Biochemist: Which surface of the target does this minibinder cover? The target is an exonuclease domain-containing protein from the Bacteroidota/Chlorobiota group, possibly just one domain of it.

Target sequence: MSGKPYFLVIDFEATCWEGESQADQRADQEMIEIGCVVVDKDSTDILNKFSSFVRPVRYPLLSDYCSALTGITQTDVDTAPTFPYALGMMVDQLGNPLDYLFCSWGEFDRYLLRSACRYHRVPYPFDDGHLDLKPLFSEQVSGRNVPMQRALDMLGIPYKGQLHRALDDAQHIALILKEMLA

Starting binder, 64 residues: SLAERLAALRARHFELGRQKLRAMLDGDSEAQRARIASLARQIGEVKEEIFEVEEEMKRERRRQ

Structural biologist: The binder's first helix lies across two helical stretches of the target, Leu136 to Val141 and Met180 to Leu181, and reaches Phe7 on a strand and Lys41 and Leu131 in loops. The patch mixes hydrophobic side chains with polar ones such as Glu139 and Gln140. These structures and their effects on binding may be plausible, but all are computed rather than measured.

Biochemist: Let's call the best binder at any point the parent sequence. What does the first trial, Phe14→Trp + Gly17→Val, do to it?

Structural biologist: The variant is predicted to bind far more weakly. Binder Phe14 originally rests against target Gln140 and Val141, while Gly17 grazes Gln140. The variant cannot be placed reliably, so no contacts explain the loss, and neither change can be singled out.

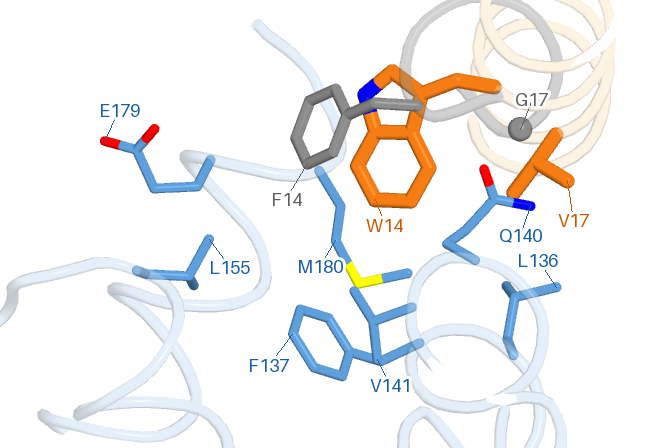
Phe14→Trp + Gly17→Val near target Gln140, Val141 and Met180, with old side chains gray, new ones orange and target residues blue. Throughout, dashed lines are the polar contacts of just the one model drawn; the text goes by what most predictions agree on, which may be fewer bonds.

Biochemist: What about Gly17→His + Arg18→Trp?

Structural biologist: That is computed to be highly unfavorable. In the parent sequence, Arg18 lies against target Leu181 and Ala182. Both changes add bulk facing the target, but without a dependable model of the complex, crowding is only a guess.

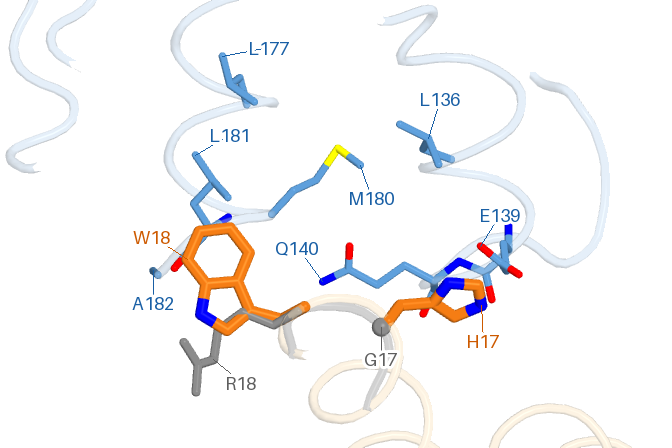
Gly17→His + Arg18→Trp, overlaid on the parent sequence's pose, near target Gln140, Leu181 and Ala182.

Biochemist: And Arg22→Gln + Met24→Gln?

Structural biologist: The pair is predicted to be harmless, with no gain, so it is not kept. Binder Arg22 packs against target Leu181 and hydrogen-bonds to its backbone, and Met24 meets target Leu136. The glutamines only brush those partners, which suggests that the original contacts contribute modestly.

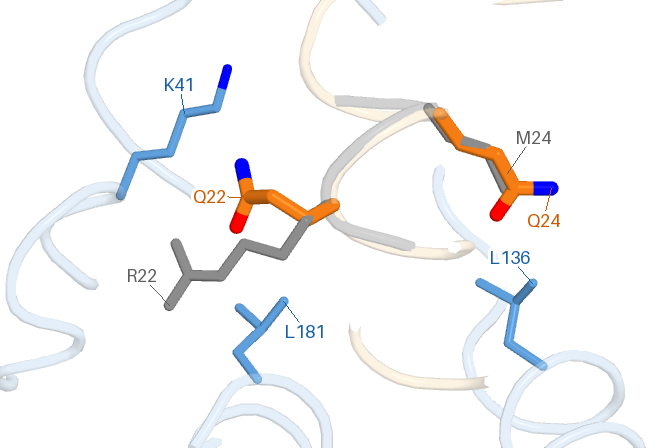
Arg22→Gln + Met24→Gln beside target Lys41, Leu136 and Leu181.

Biochemist: How does Phe14→His + Leu25→Val fare?

Structural biologist: It is expected to be a weaker binder. Val25 keeps leucine's contact with target Phe7 and also packs against Lys41, Leu101 and Leu131. Binder Asp26 gains a salt bridge to target Lys41, and Arg22 moves its hydrogen bond to that residue's backbone. But His14 loses phenylalanine's packing on target Gln140 and Val141, which may outweigh the gains.

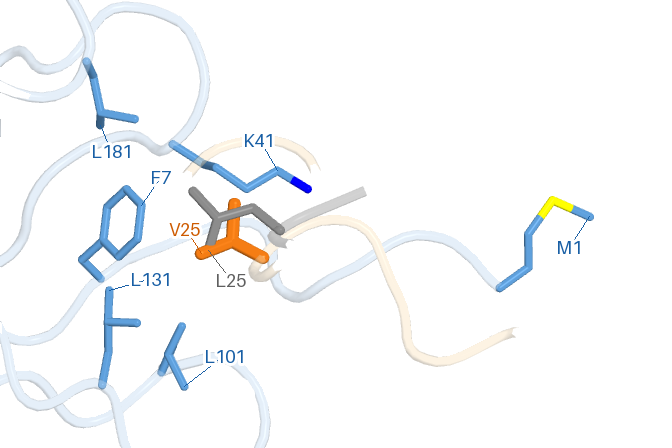
Leu25→Val among target Phe7, Lys41, Leu101 and Leu131.

Biochemist: What happens with Leu21→Ala + Leu25→Glu?

Structural biologist: It is predicted to diminish binding sharply. Binder Leu21 normally nestles among target Leu131, Met180 and Leu181, with Leu25 against target Phe7. No reliable arrangement emerges for the variant. Shortening one leucine and replacing the other with a charge plausibly undermines this hydrophobic patch.

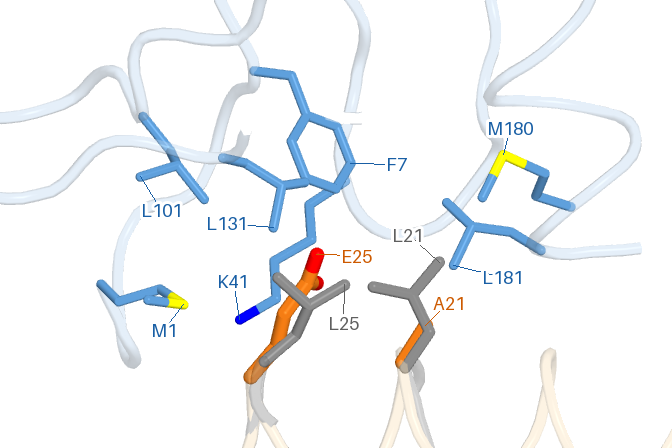
Leu21→Ala + Leu25→Glu, overlaid on the parent sequence's pose, near target Phe7, Leu131, Met180 and Leu181.

Biochemist: And the trial of Arg22→Trp + Lys47→His?

Structural biologist: This variant is predicted to bind more tightly and becomes the parent sequence. Trp22 preserves arginine's packing and hydrogen bond with target Leu181 and adds packing against Lys41, whose long hydrocarbon stem suits an aromatic ring. Position 47, on the binder's second helix, has no lasting target contact before or after. Trp22 therefore seems the likelier contributor, though the trial does not separate them.

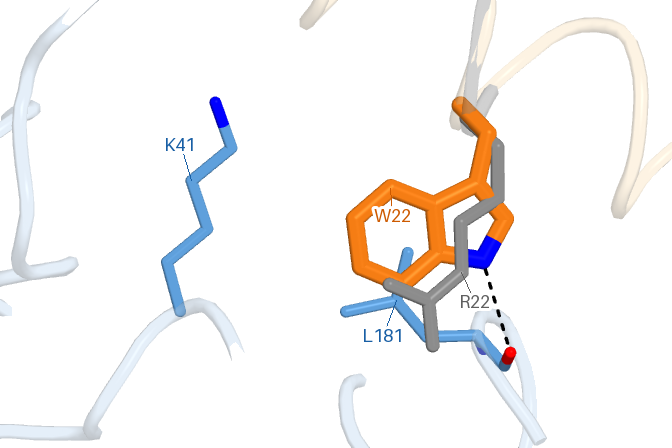
Arg22→Trp beside target Lys41 and Leu181.

Biochemist: What does Phe14→Trp do on its own?

Structural biologist: It is predicted to boost binding and is carried forward. The larger ring retains target Gln140 and Val141 and reaches Phe137, Leu155 and Met180, apparently filling a hydrophobic hollow more completely. Binder Arg10 also gains a hydrogen bond to the backbone of target Val141, while His13 and His47 engage target Ser142. The first trial's result may thus reflect the pairing with Val17 or the earlier background.

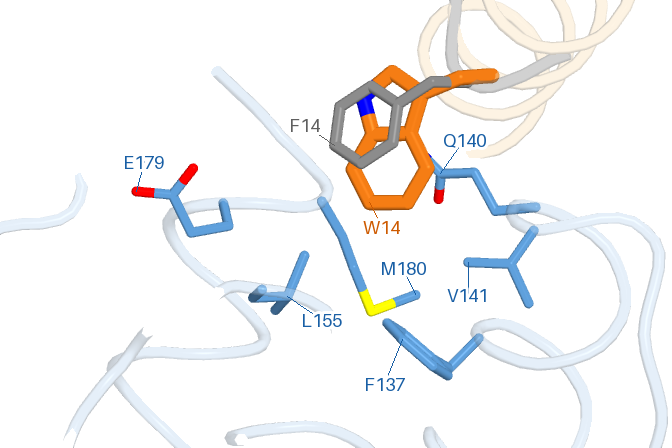
Phe14→Trp among target Phe137, Gln140, Val141, Leu155 and Met180.

Biochemist: How about His13→Asn + Asp26→Asn?

Structural biologist: Together they are computed to be favorable, and both join the parent sequence. Asn13 gives up histidine's packing but keeps the hydrogen bonds to the backbone of target Glu139 and Gln140. In the binder's loop, Asn26 hydrogen-bonds to target Lys41, which aspartate only skims. Binder Ile43 now meets target Glu139, and His47 shifts its hydrogen bond from target Ser142 to the Glu139 backbone. The polar fit may be better, but neither change can take sole credit.

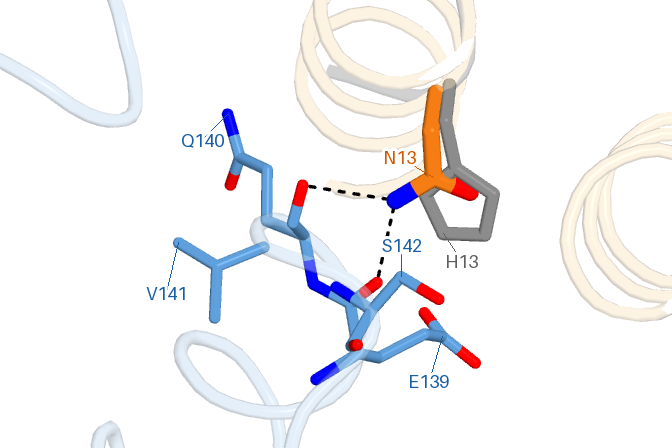
His13→Asn beside target Glu139, Gln140, Val141 and Ser142.

Biochemist: What comes of Leu21→Ile + Leu25→Glu?

Structural biologist: That is predicted to be very harmful. Ile21 loses leucine's contact with target Leu131. Glu25 forms a salt bridge to target Lys41 and a hydrogen bond to the Lys4 backbone, but its charge sits beside Phe7 and Leu101, probably a costly setting. Farther off, binder Arg10 loses its hydrogen bonds and Trp14 loses target Phe137.

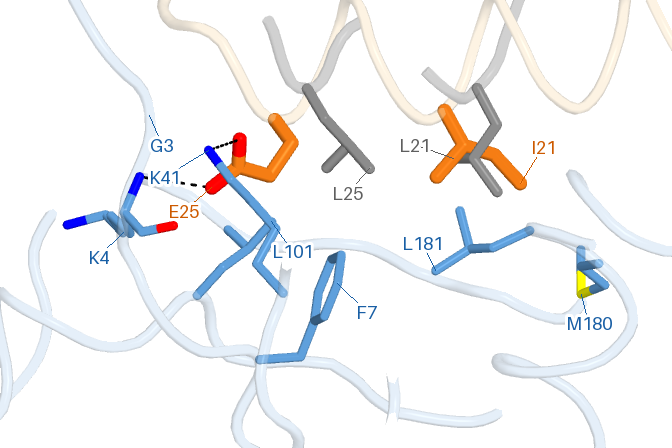
Leu21→Ile + Leu25→Glu near target Lys4, Phe7, Lys41, Leu101 and Leu181.

Biochemist: And Trp14→His + Arg18→Tyr?

Structural biologist: This is expected to be a much weaker binder. His14 hydrogen-bonds to target Gln140 but abandons tryptophan's hydrophobic partners. Tyr18 keeps arginine's contact with target Leu181 and adds Ala182, while binder Arg10 loses its hydrogen bonds. An underfilled hollow would fit both His14 variants, although tyrosine may share the blame.

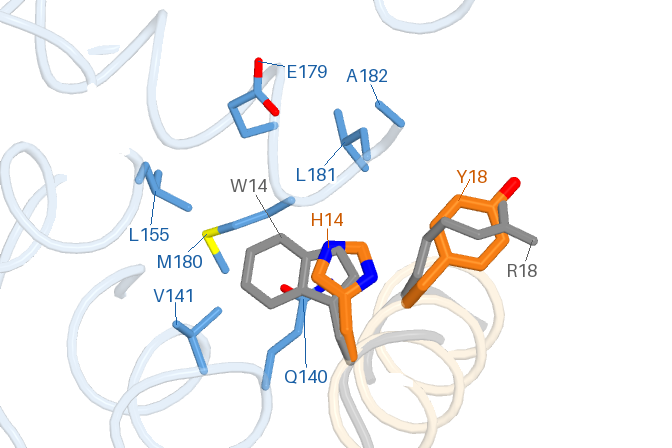
Trp14→His + Arg18→Tyr near target Gln140, Leu155, Met180, Leu181 and Ala182.

Biochemist: What about Arg18→Leu alone?

Structural biologist: It is predicted to bind far more weakly. Both side chains lie against target Leu181, so the local contacts don't explain it. Binder Arg10 loses its bonds to the backbone of target Val141 and Ser142, and Trp14 parts from target Phe137, suggesting that Arg18 helps seat the helix.

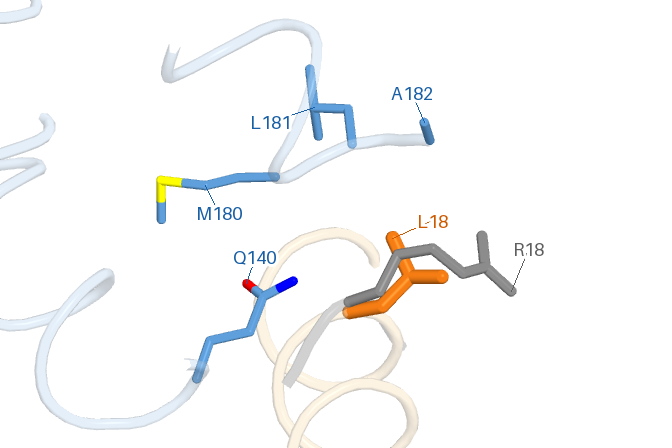
Arg18→Leu beside target Met180, Leu181 and Ala182.

Biochemist: How does Gly17→Val + Leu25→Val compare?

Structural biologist: It is computed to be about neutral, and the parent sequence stays. Val17 packs against target Glu139 and Gln140, where glycine makes little contact. Val25 keeps target Phe7 and adds Leu101 and a backbone hydrogen bond with Gly3. Losses may offset this, since binder Trp14 leaves target Met180 and Arg10 releases target Ser142. So valine can be accommodated at 17, at least in this combination.

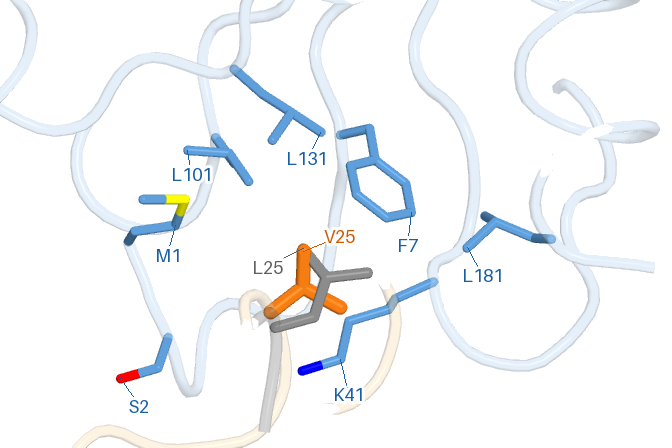
Leu25→Val near target Phe7, Lys41 and Leu101.

Biochemist: And Gly17→Gln + Lys20→Gln?

Structural biologist: The pair is predicted to diminish binding greatly. It removes binder Lys20's salt bridge to target Glu139 and puts a long side chain near target Gln140. Either could matter, but the variant's placement is too uncertain to tell.

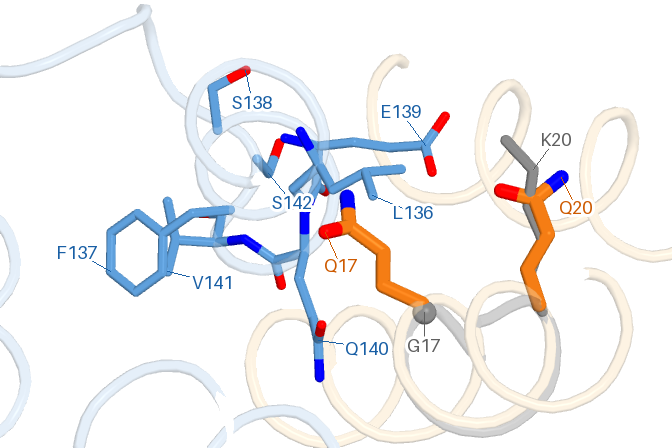
Gly17→Gln + Lys20→Gln, overlaid on the parent sequence's pose, near target Leu136, Glu139 and Gln140.

Biochemist: What does Glu30→Pro do?

Structural biologist: It is predicted to leave binding about the same and is not adopted. Neither residue makes a persistent target contact. The position lies near the start of the binder's second helix, where proline is generally easier to tolerate than in the middle.

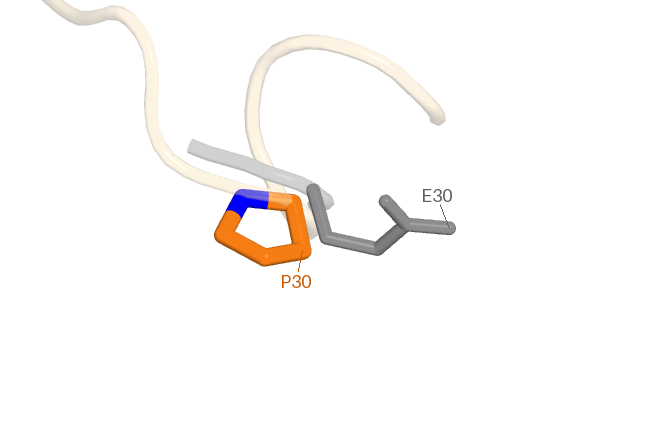
Glu30→Pro, with no target residue close enough to be drawn.

Biochemist: And Lys20→Asn?

Structural biologist: That change is computed to be unfavorable. The short, neutral asparagine loses the salt bridge to target Glu139. Binder Ile43 also stops packing against Glu139, as does His47 against target Ser142. The lysine probably helps secure this side of the interface.

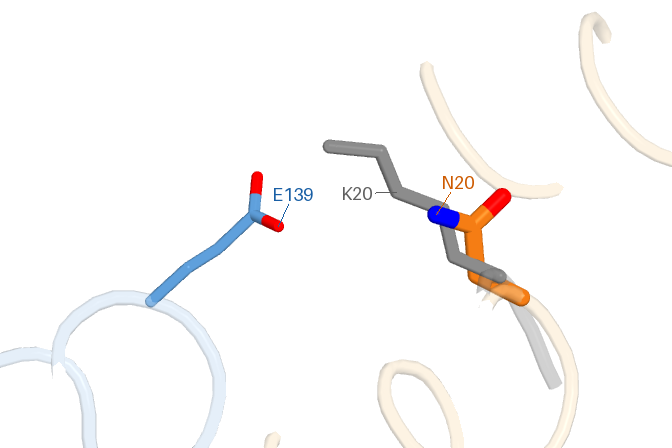
Lys20→Asn beside target Glu139.

Biochemist: Which design comes out best overall?

Structural biologist: The one carrying His13→Asn + Phe14→Trp + Arg22→Trp + Asp26→Asn + Lys47→His. It is predicted to bind far more tightly than the starting binder, and its interface is modelled with confidence.

Final binder: SLAERLAALRARNWELGRQKLWAMLNGDSEAQRARIASLARQIGEVHEEIFEVEEEMKRERRRQ

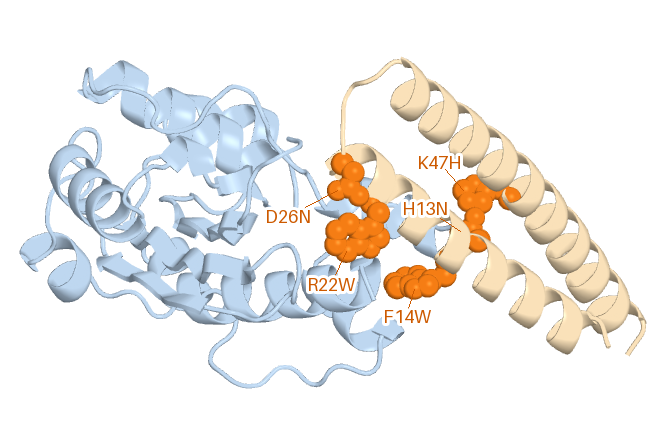
The final complex, with the target pale blue, the binder pale orange and side chains that differ from the start as orange spheres.

Biochemist: So what does this target want from a binder?

Structural biologist: The predictions favor a hydrophobic face on the first helix. Tryptophan at 14, the only gain isolated by a single change, reaches target Phe137, Leu155 and Met180. Leucine at 21 covers target Leu131, Met180 and Leu181, a nonpolar residue at 25 meets target Phe7, and tryptophan at 22 spans target Lys41 and Leu181.

Around that face, they favor arginine at 18, lysine at 20 to pair with target Glu139, and asparagine at 26 beside target Lys41. Binder Arg10, Asn13 and His47 supply hydrogen bonds to the target's backbone from Glu139 to Ser142.

They disfavor leucine at 18 and losing the positive charge at 20. On the less direct evidence of paired changes, they also argue against histidine at 14, histidine or glutamine at 17, alanine or isoleucine at 21, and glutamate at 25.